# A minibinder against the MATH domain of a Panagrolaimus protein

Target, a MATH domain-containing protein from Panagrolaimus, possibly just one domain of it: MSYFANQEMVAIHNWSFENFSPASHLNRHYLQSTDIKTWFINDGIKWGVKLFPNGSSPKDAGFVTLQIDYNGPLKVNARFAFDVFANVNGKEEKVTVETESETYTFSPEIQVLQISRFISHNALVKYGLLIDGYFKMVTKVIYTYDNDLFGTQTAIGAK

Starting design, a 63-residue minibinder: MLTLEVDQDDPPAVEIAGLLMRVAHAAKRSGGRDREALERRAEGLIDFLERNFPRVRIRKELQ

A model of the two together, with the target as the first chain:
Amino acid sequence: MSYFANQEMVAIHNWSFENFSPASHLNRHYLQSTDIKTWFINDGIKWGVKLFPNGSSPKDAGFVTLQIDYNGPLKVNARFAFDVFANVNGKEEKVTVETESETYTFSPEIQVLQISRFISHNALVKYGLLIDGYFKMVTKVIYTYDNDLFGTQTAIGAK
Amino acid sequence: MLTLEVDQDDPPAVEIAGLLMRVAHAAKRSGGRDREALERRAEGLIDFLERNFPRVRIRKELQ
């Protein structure tokens, strides 16, 4: 009974970006996945990703910047996990970048999160983080709606 | 707490998980007999996912 009081979604997304060449991309130029995948809870929540192979501002040149985009009518709290893929002796191996991020609030008014220094260009080369010219990534989006005030039975004394 | 972990590359699983979350959310907004009925429907959907979509991870935590 009580475990229905709160719900958490974990959406697993697979992203692949072809022709990824960070040294040859202009600062502020980005790549976007062609697929946008959603969880629906009656409202069309959508998550998207943009990659800036050489940063989204001059201070972040030399880094891959990751941008998370939210599109939905609701206020949500979300945290993220990120894996990328390395070429190790001709084999694709998963590399964890982030096990669990801080929690961020998204809403119709707050649609964007940037991780400005997601991966350095040095790390891309050192760890072989391209698969046949593709940058591949798995994201987990762990999100909830706002804490349920449903269980607040008396608003008079609590507020 | 009900936690659903679903790979977005499995559209049928995403559809059923979405329905489960809609039912659970509706139960949260309801009281009395309506809430009880919606919670029973949610349990049925959980059972369906467990039997037919083994890659979906479901965690149930009492509060």
């Amino acid at each position: 009974m009580s475990y229905f009081a709160n719900q958490e979604m974990v959406a697993i997304h697979n992203w692949s970006f072809e022709n990824f060449s960070p040294a040859s991309h202009l600062n502020r130029h980005y790549l976007q996945s062609t697929d946008i995948k959603t969880w629906f809870i009656n409202d069309g929540i959508k998550w998207g990703v943009k990659l800036f192979p050489n940063g989204s501002s001059p201070k972040d040149a030399g880094f891959v910047t990751l941008q998370i985009d939210y599109n939905g009518p609701l206020k949500v709290n979300a945290r993220f996990a990120f894996d990328v893929f390395a070429n190790v002796n001709g084999k694709e191996e998963k590399v964890t970048v982030e096990t669990e991020s801080e929690t961020y609030t998204f809403s119709p008014e707050i649609q964007v999160l940037q991780i400005s220094r997601f991966i350095s260009h040095n790390a891309l080369v050192k760890y072989g983080l391209l698969i046949d010219g593709y940058f591949k990534m798995v994201t987990k989006v762990i999100y909830t709606y706002d804490n349920d005030l449903f269980g607040t039975q008396t608003a008079i004394g609590a507020k | 707490m009900l936690t659903l972990e679903v790979d977005q590359d499995d559209p049928p699983a995403v559809e059923i998980a979405g329905l489960l979350m809609r039912v659970a959310h509706a139960a949260k907004r309801s009281g009395g007999r309506d809430r009880e009925a919606l919670e029973r429907r949610a349990e049925g959907l959980i059972d369906f996912l467990e039997r037919n979509f083994p890659r979906v991870r479901i965690r149930k935590e009492l509060q």

The site centers on the target's N-terminal segment, a loop from M1 to A5 followed by a strand from N6 to N14, with W39 and K140 nearby. The binder's first strand pairs with this segment through backbone hydrogen bonds. Its first helix lies against target Q7 and M9, while its second helix and C-terminal end meet target Y3 and F4.

All structures and outcomes here are computed by a model, and none is measured in an experiment. Each variant carries one mutation in the binder and is compared with the parent, the best design up to that point.

## The loop after the first strand

Q8R is predicted to be very harmful. In the parent, binder Q8 packs against target A11, I12, H13 and W39, and its backbone hydrogen-bonds to I12. With arginine, the model cannot place the binder reliably. A longer, charged side chain may fit poorly where the strand pairing ends, and Q8 stays.

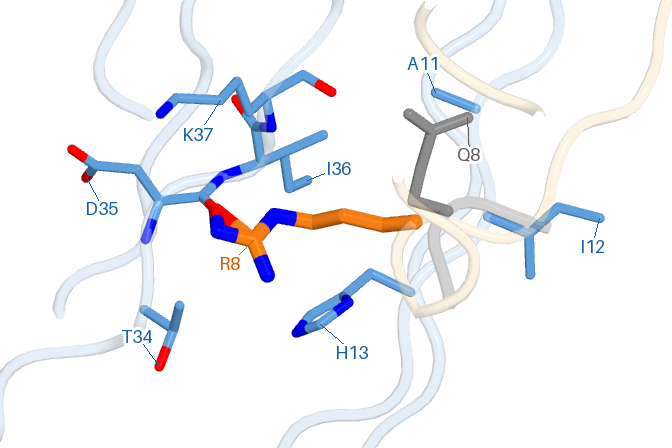
Q8R near target A11, I12, H13 and K37, with the old side chain in gray, the new one in orange and target residues in blue. Here and below, any dashes link polar atoms that lie close in one sampled model; only those that persist from model to model count as bonds in the text.

The calculation also strongly disfavors Q8E, which again leaves the binding mode uncertain. Glutamate has nearly the shape of glutamine, so length cannot explain both results. A plausible reading is that this partly nonpolar surface accepts a neutral amide more readily than a charge of either sign.

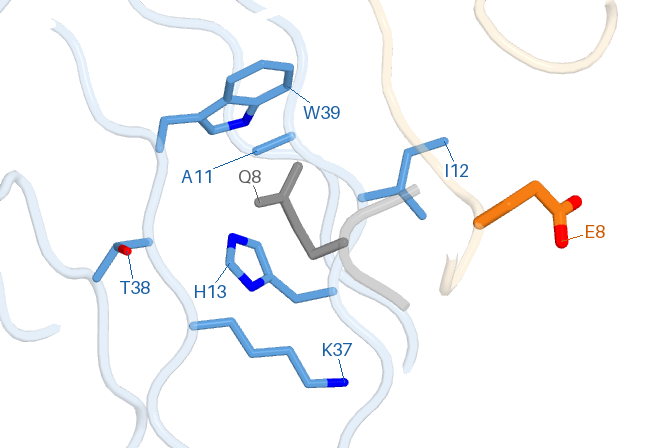
Q8E laid onto the parent's pose, near target A11, I12, H13 and W39.

## The paired strand and the neighbors of target Y3

K60R is predicted to be harmless, though no improvement. Binder K60, on the second strand, rests against target Y3, and arginine does the same. Both offer a long aliphatic stem with a positive tip, which probably makes them interchangeable here. Binder H25 also picks up target F150, but the parent is kept.

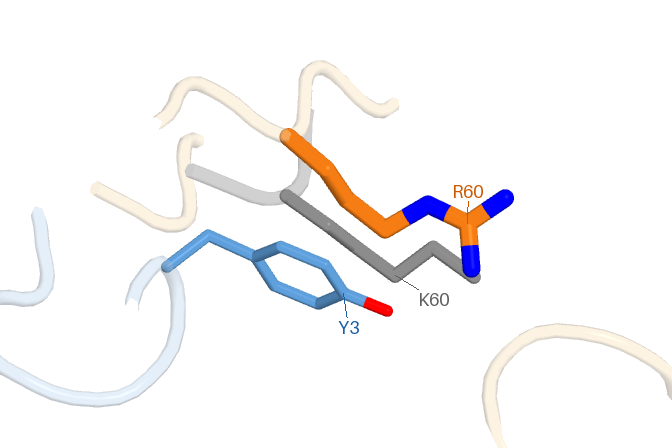
K60R beside target Y3.

With L4Y, the binder is less likely to bind, by the model. Binder L4 makes backbone hydrogen bonds to target E8 and V10. Tyrosine keeps them, packs on target Q7 and M9, and adds a hydrogen bond to Q7. These added contacts do not explain the decline, although a large ring with a polar tip may be awkward to accommodate beside the paired strands. L4 stays.

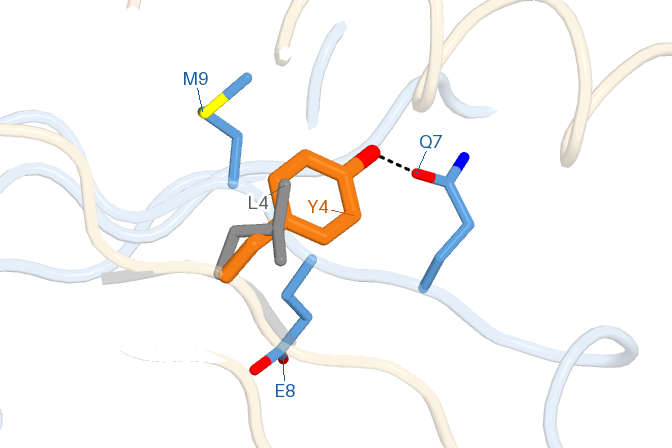
L4Y with target Q7, E8 and M9.

L2Q is expected to reduce affinity sharply. Binder L2 hydrogen-bonds through its backbone to target Y3, N6 and E8, and packs against target F4. The variant has no dependable docked structure. Glutamine could make the same backbone bonds, so the likely problem is a polar amide replacing leucine against a phenyl ring. The mutation is dropped.

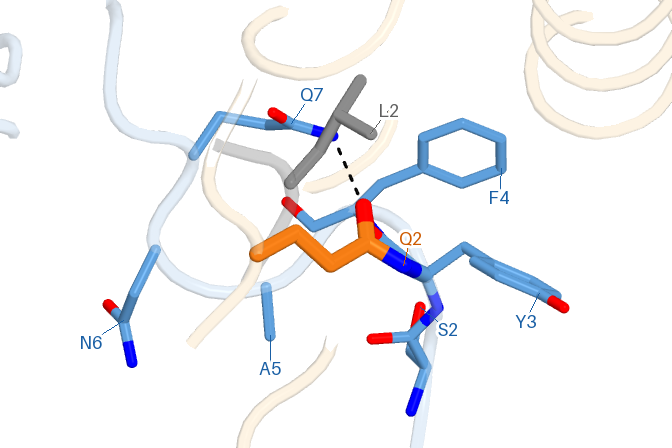
L2Q beside the target segment from S2 to Q7, including F4.

L62E leaves predicted binding about the same. Binder L62 packs on target Y3, whereas glutamate makes no lasting contact with the target. Elsewhere, binder M1 gains packing on target E8 and binder T3 gains a hydrogen bond to it, which may offset the loss. The parent keeps its leucine.

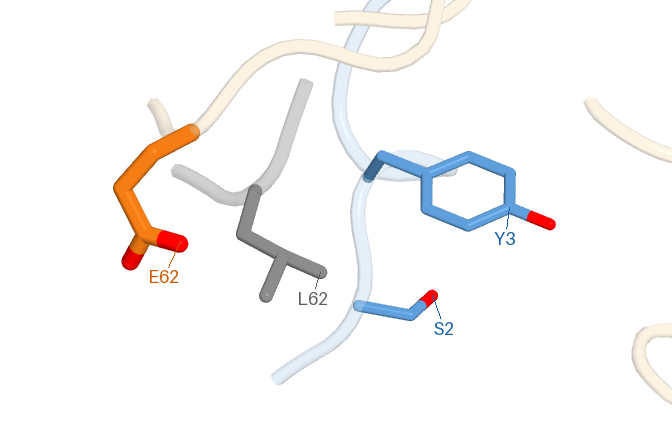
L62E near target S2 and Y3.

By the model, E5K makes binding much less likely. Binder E5 lies across target V10 and I12 and forms a salt bridge with target K140. With lysine, the prediction settles on no clear arrangement of the complex. Reversing the charge presumably turns attraction to K140 into repulsion, and E5 is retained.

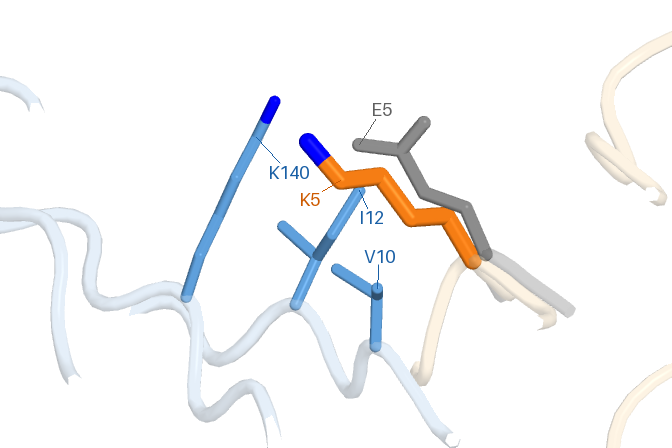
E5K laid onto the parent's pose, with target V10, I12 and K140.

L4I is predicted to be helpful, and this variant becomes the parent. Isoleucine preserves the backbone bonds to target E8 and V10 and adds packing on target M9. Other contacts appear as well: binder L2 with target Q7, binder M21 with target E8, and binder H25 with target Y145.

Tyrosine at position 4 also reaches M9, so that contact alone cannot account for the gain. Isoleucine is compact and branched at its beta carbon, a shape that suits strands, and it may support the pairing without crowding its neighbors.

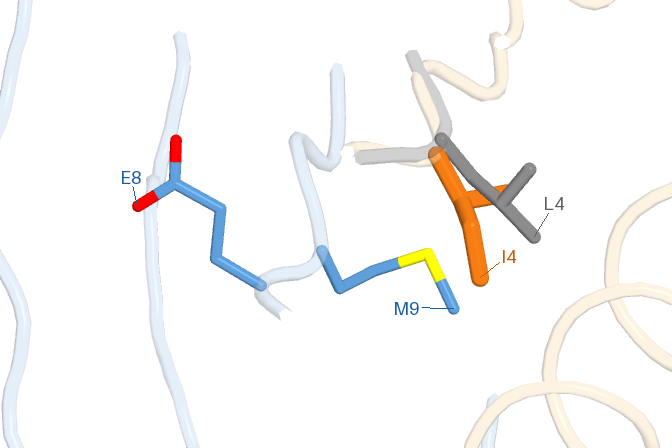
L4I with target E8 and M9.

## The first helix and the strand beside it

The calculation is indifferent to R22N. Binder R22 only grazes target F40, N42 and Y145, while asparagine packs on target F40 and I41 and hydrogen-bonds to the I41 backbone. Binder V6, D7 and Q8 gain contacts too, but packing is lost between binder L2, I4 and Q8 and target Q7, M9 and A11, respectively. The gains and losses seem to cancel, and R22 stays.

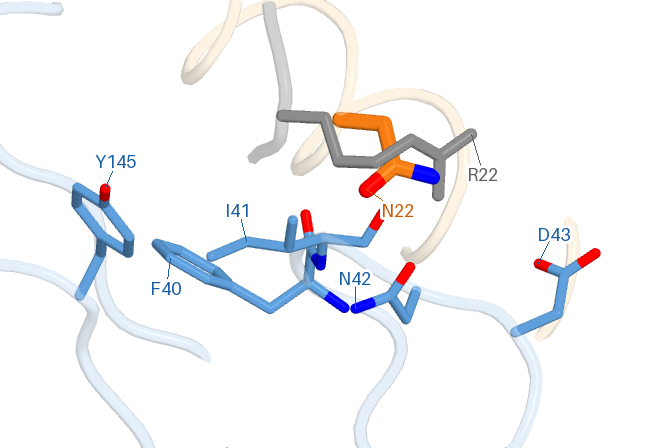
R22N near target F40, I41, N42, D43 and Y145.

A17I is strongly disfavored by the calculation. Binder A17 sits against target M9, but isoleucine contacts target W39 instead. Despite some new contacts elsewhere, binder L2 loses its packing on target Y3, binder M21 leaves target E8, and binder H25 loses a hydrogen bond to target Q7. The larger side chain probably shifts the helix from a seat that alanine allows, so it is not carried forward.

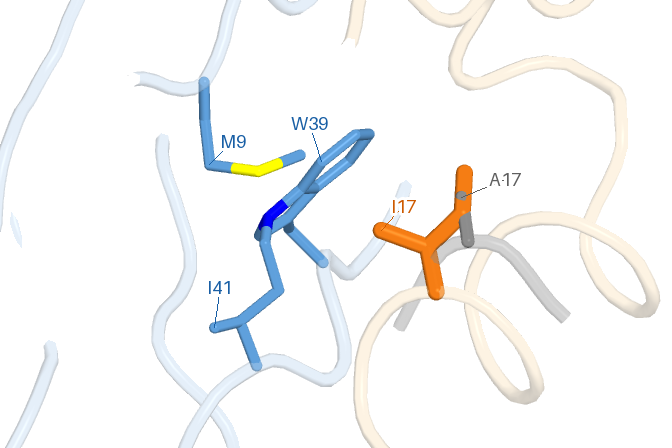
A17I with target M9, W39 and I41.

A large drop in affinity is expected for V6W. Binder V6 makes backbone hydrogen bonds to target V10 and I12. Tryptophan packs on target M9, V10 and A11 but keeps only the bond to V10. Binder Q8 also comes off target A11 and I12, and binder V14 off target W39. The bulky ring appears to pry open this end of the pairing, which gains at binder M1, E5 and Q63 do not make up for. Valine stays.

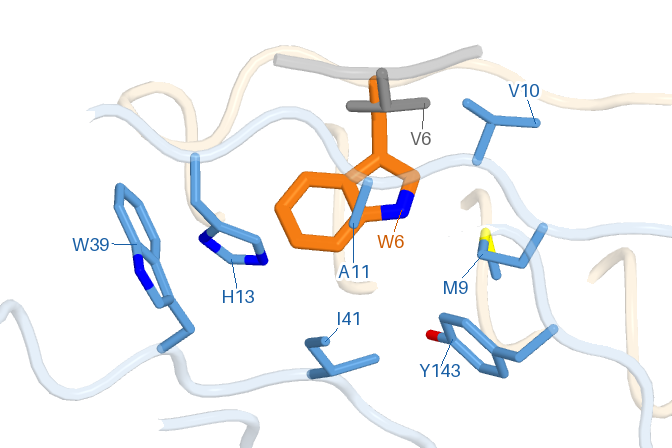
V6W among target M9, V10, A11, H13 and W39.

## Around target Y3, F4 and W39

E43W is expected to enhance affinity. Binder E43, on the second helix, hydrogen-bonds to target Y3 and packs on target F4. Tryptophan gives up the hydrogen bond and packs on both rings, suggesting that this aromatic patch prefers a broad nonpolar face to a carboxylate.

Elsewhere, binder R22 gains a salt bridge with target D43, and binder Q63 gains a backbone bond to target S2. Binder M1 trades target Q7 for E8, and binder L2 loses packing on Y3. The new parent carries L4I/E43W.

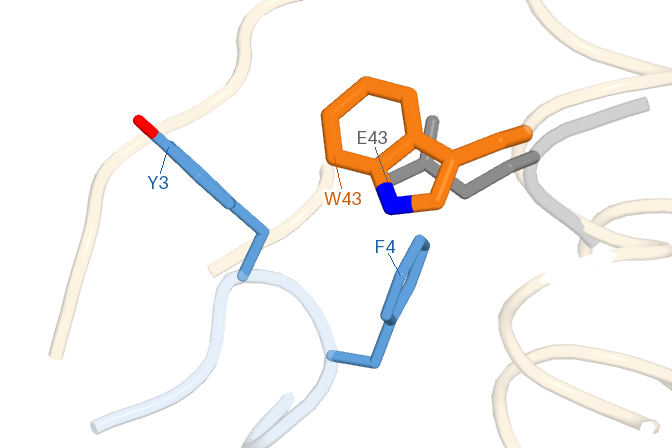
E43W with target Y3 and F4.

The model predicts that V14F is very harmful. In this parent, binder V14 on the first helix has no persistent target contact. Phenylalanine reaches target W39, and binder T3 gains a hydrogen bond to target E8, but binder L2, I4 and Q8 lose their packing on target Q7, M9 and A11. R22N loses the same packing at no predicted cost, so these contacts do not explain the size of the drop. The ring may crowd the helix, and V14 is kept.

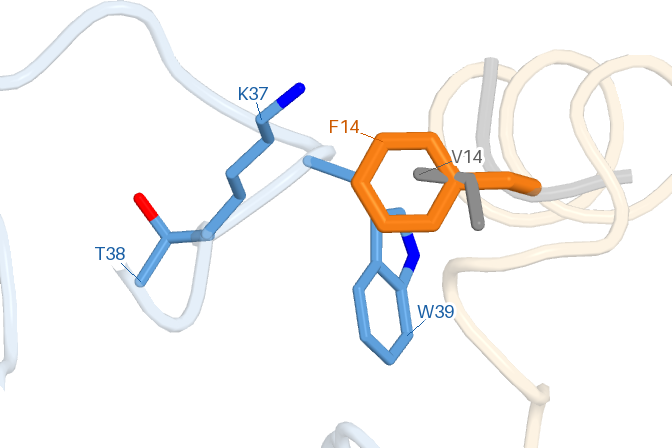
V14F near target K37, T38 and W39.

M1K is neither favored nor disfavored by the calculation. Like binder M1, lysine makes a backbone bond to target Y3 and packs on target N6 and E8, and it adds a salt bridge to E8. Binder D7, Q8 and D9 gain hydrogen bonds, while binder L2, I4 and Q8 shed the same packing as with V14F. A salt bridge at a chain end may be worth little because water competes for both charges. The parent is unchanged.

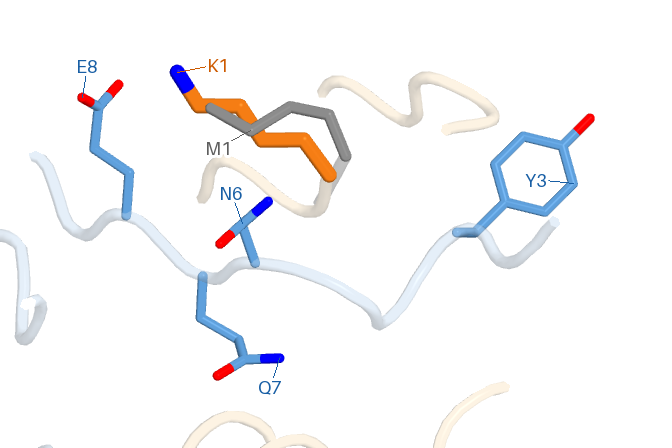
M1K with target Y3, N6, Q7 and E8.

I46W makes the design far less likely to bind, by the model. Binder I46 packs on target F4, and with tryptophan the prediction no longer docks the binder convincingly. Binder L2, E39, A42 and W43 already surround F4, so there is probably no room for another large ring. Isoleucine remains.

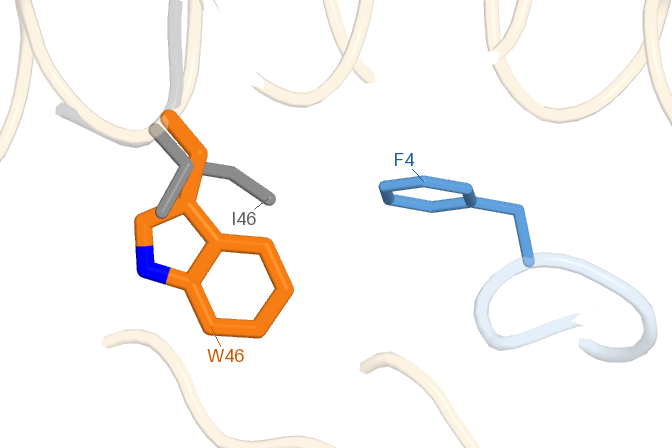
I46W beside target F4.

L62S is predicted to be harmful. In this parent, binder L62 packs on target M1, S2 and Y3, but serine reaches only Y3. Binder Q63 loses its backbone bond to target S2, binder H25 comes off target Q7, and binder M1 moves from target E8 to Q7. The neutral L62E result comes from an earlier parent, in which leucine touches only Y3. Leucine may matter more once the binder's tail lies along the target's N-terminus, though the two substitutions are not compared in the same parent. L62 stays.

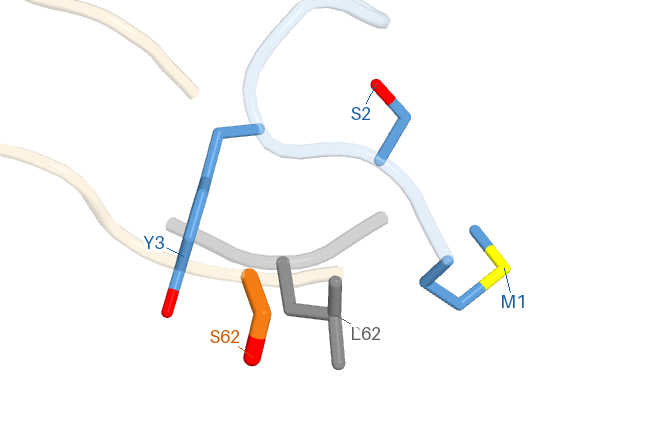
L62S with target M1, S2 and Y3.

## The whole interface

The best design is L4I/E43W, which has a confidently modelled interface and is predicted to be far more likely to bind than the starting design.

Final sequence: MLTIEVDQDDPPAVEIAGLLMRVAHAAKRSGGRDREALERRAWGLIDFLERNFPRVRIRKELQ

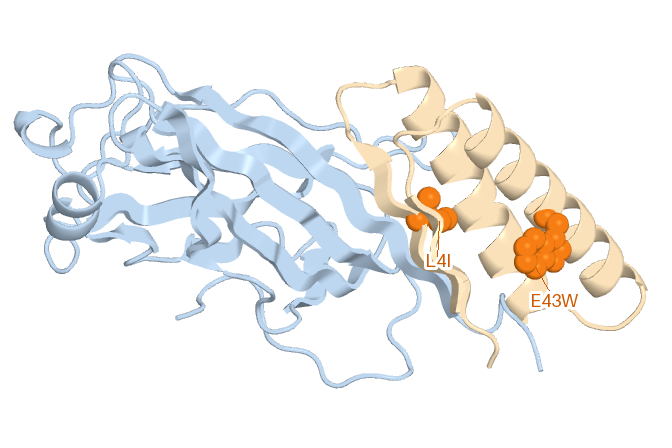
The final complex, with the target in pale blue, the binder in pale orange and the side chains changed by L4I/E43W as orange spheres.

The predictions favor a binder whose first strand pairs with the target from Y3 to I12, using the backbone at binder positions 1, 2, 4, 6 and 8. Its preferred side chains are leucine at 2 against target F4, compact beta-branched residues at 4 and 6, glutamate at 5 facing target K140, and neutral glutamine at 8.

Around target Y3 and F4, the model favors nonpolar packing fitted to the space, with tryptophan at binder position 43, isoleucine at 46 and leucine at 62. On the first helix, it prefers the smaller residues, valine at 14 and alanine at 17. Binder positions 1, 22 and 60 tolerate the substitutions tried.

The changes to avoid, by these predictions, are a polar amide at binder position 2, a positive charge at 5, either charge at 8, serine at 62, and added bulk at 4, 6, 14, 17 or 46, even when that bulk makes new contacts.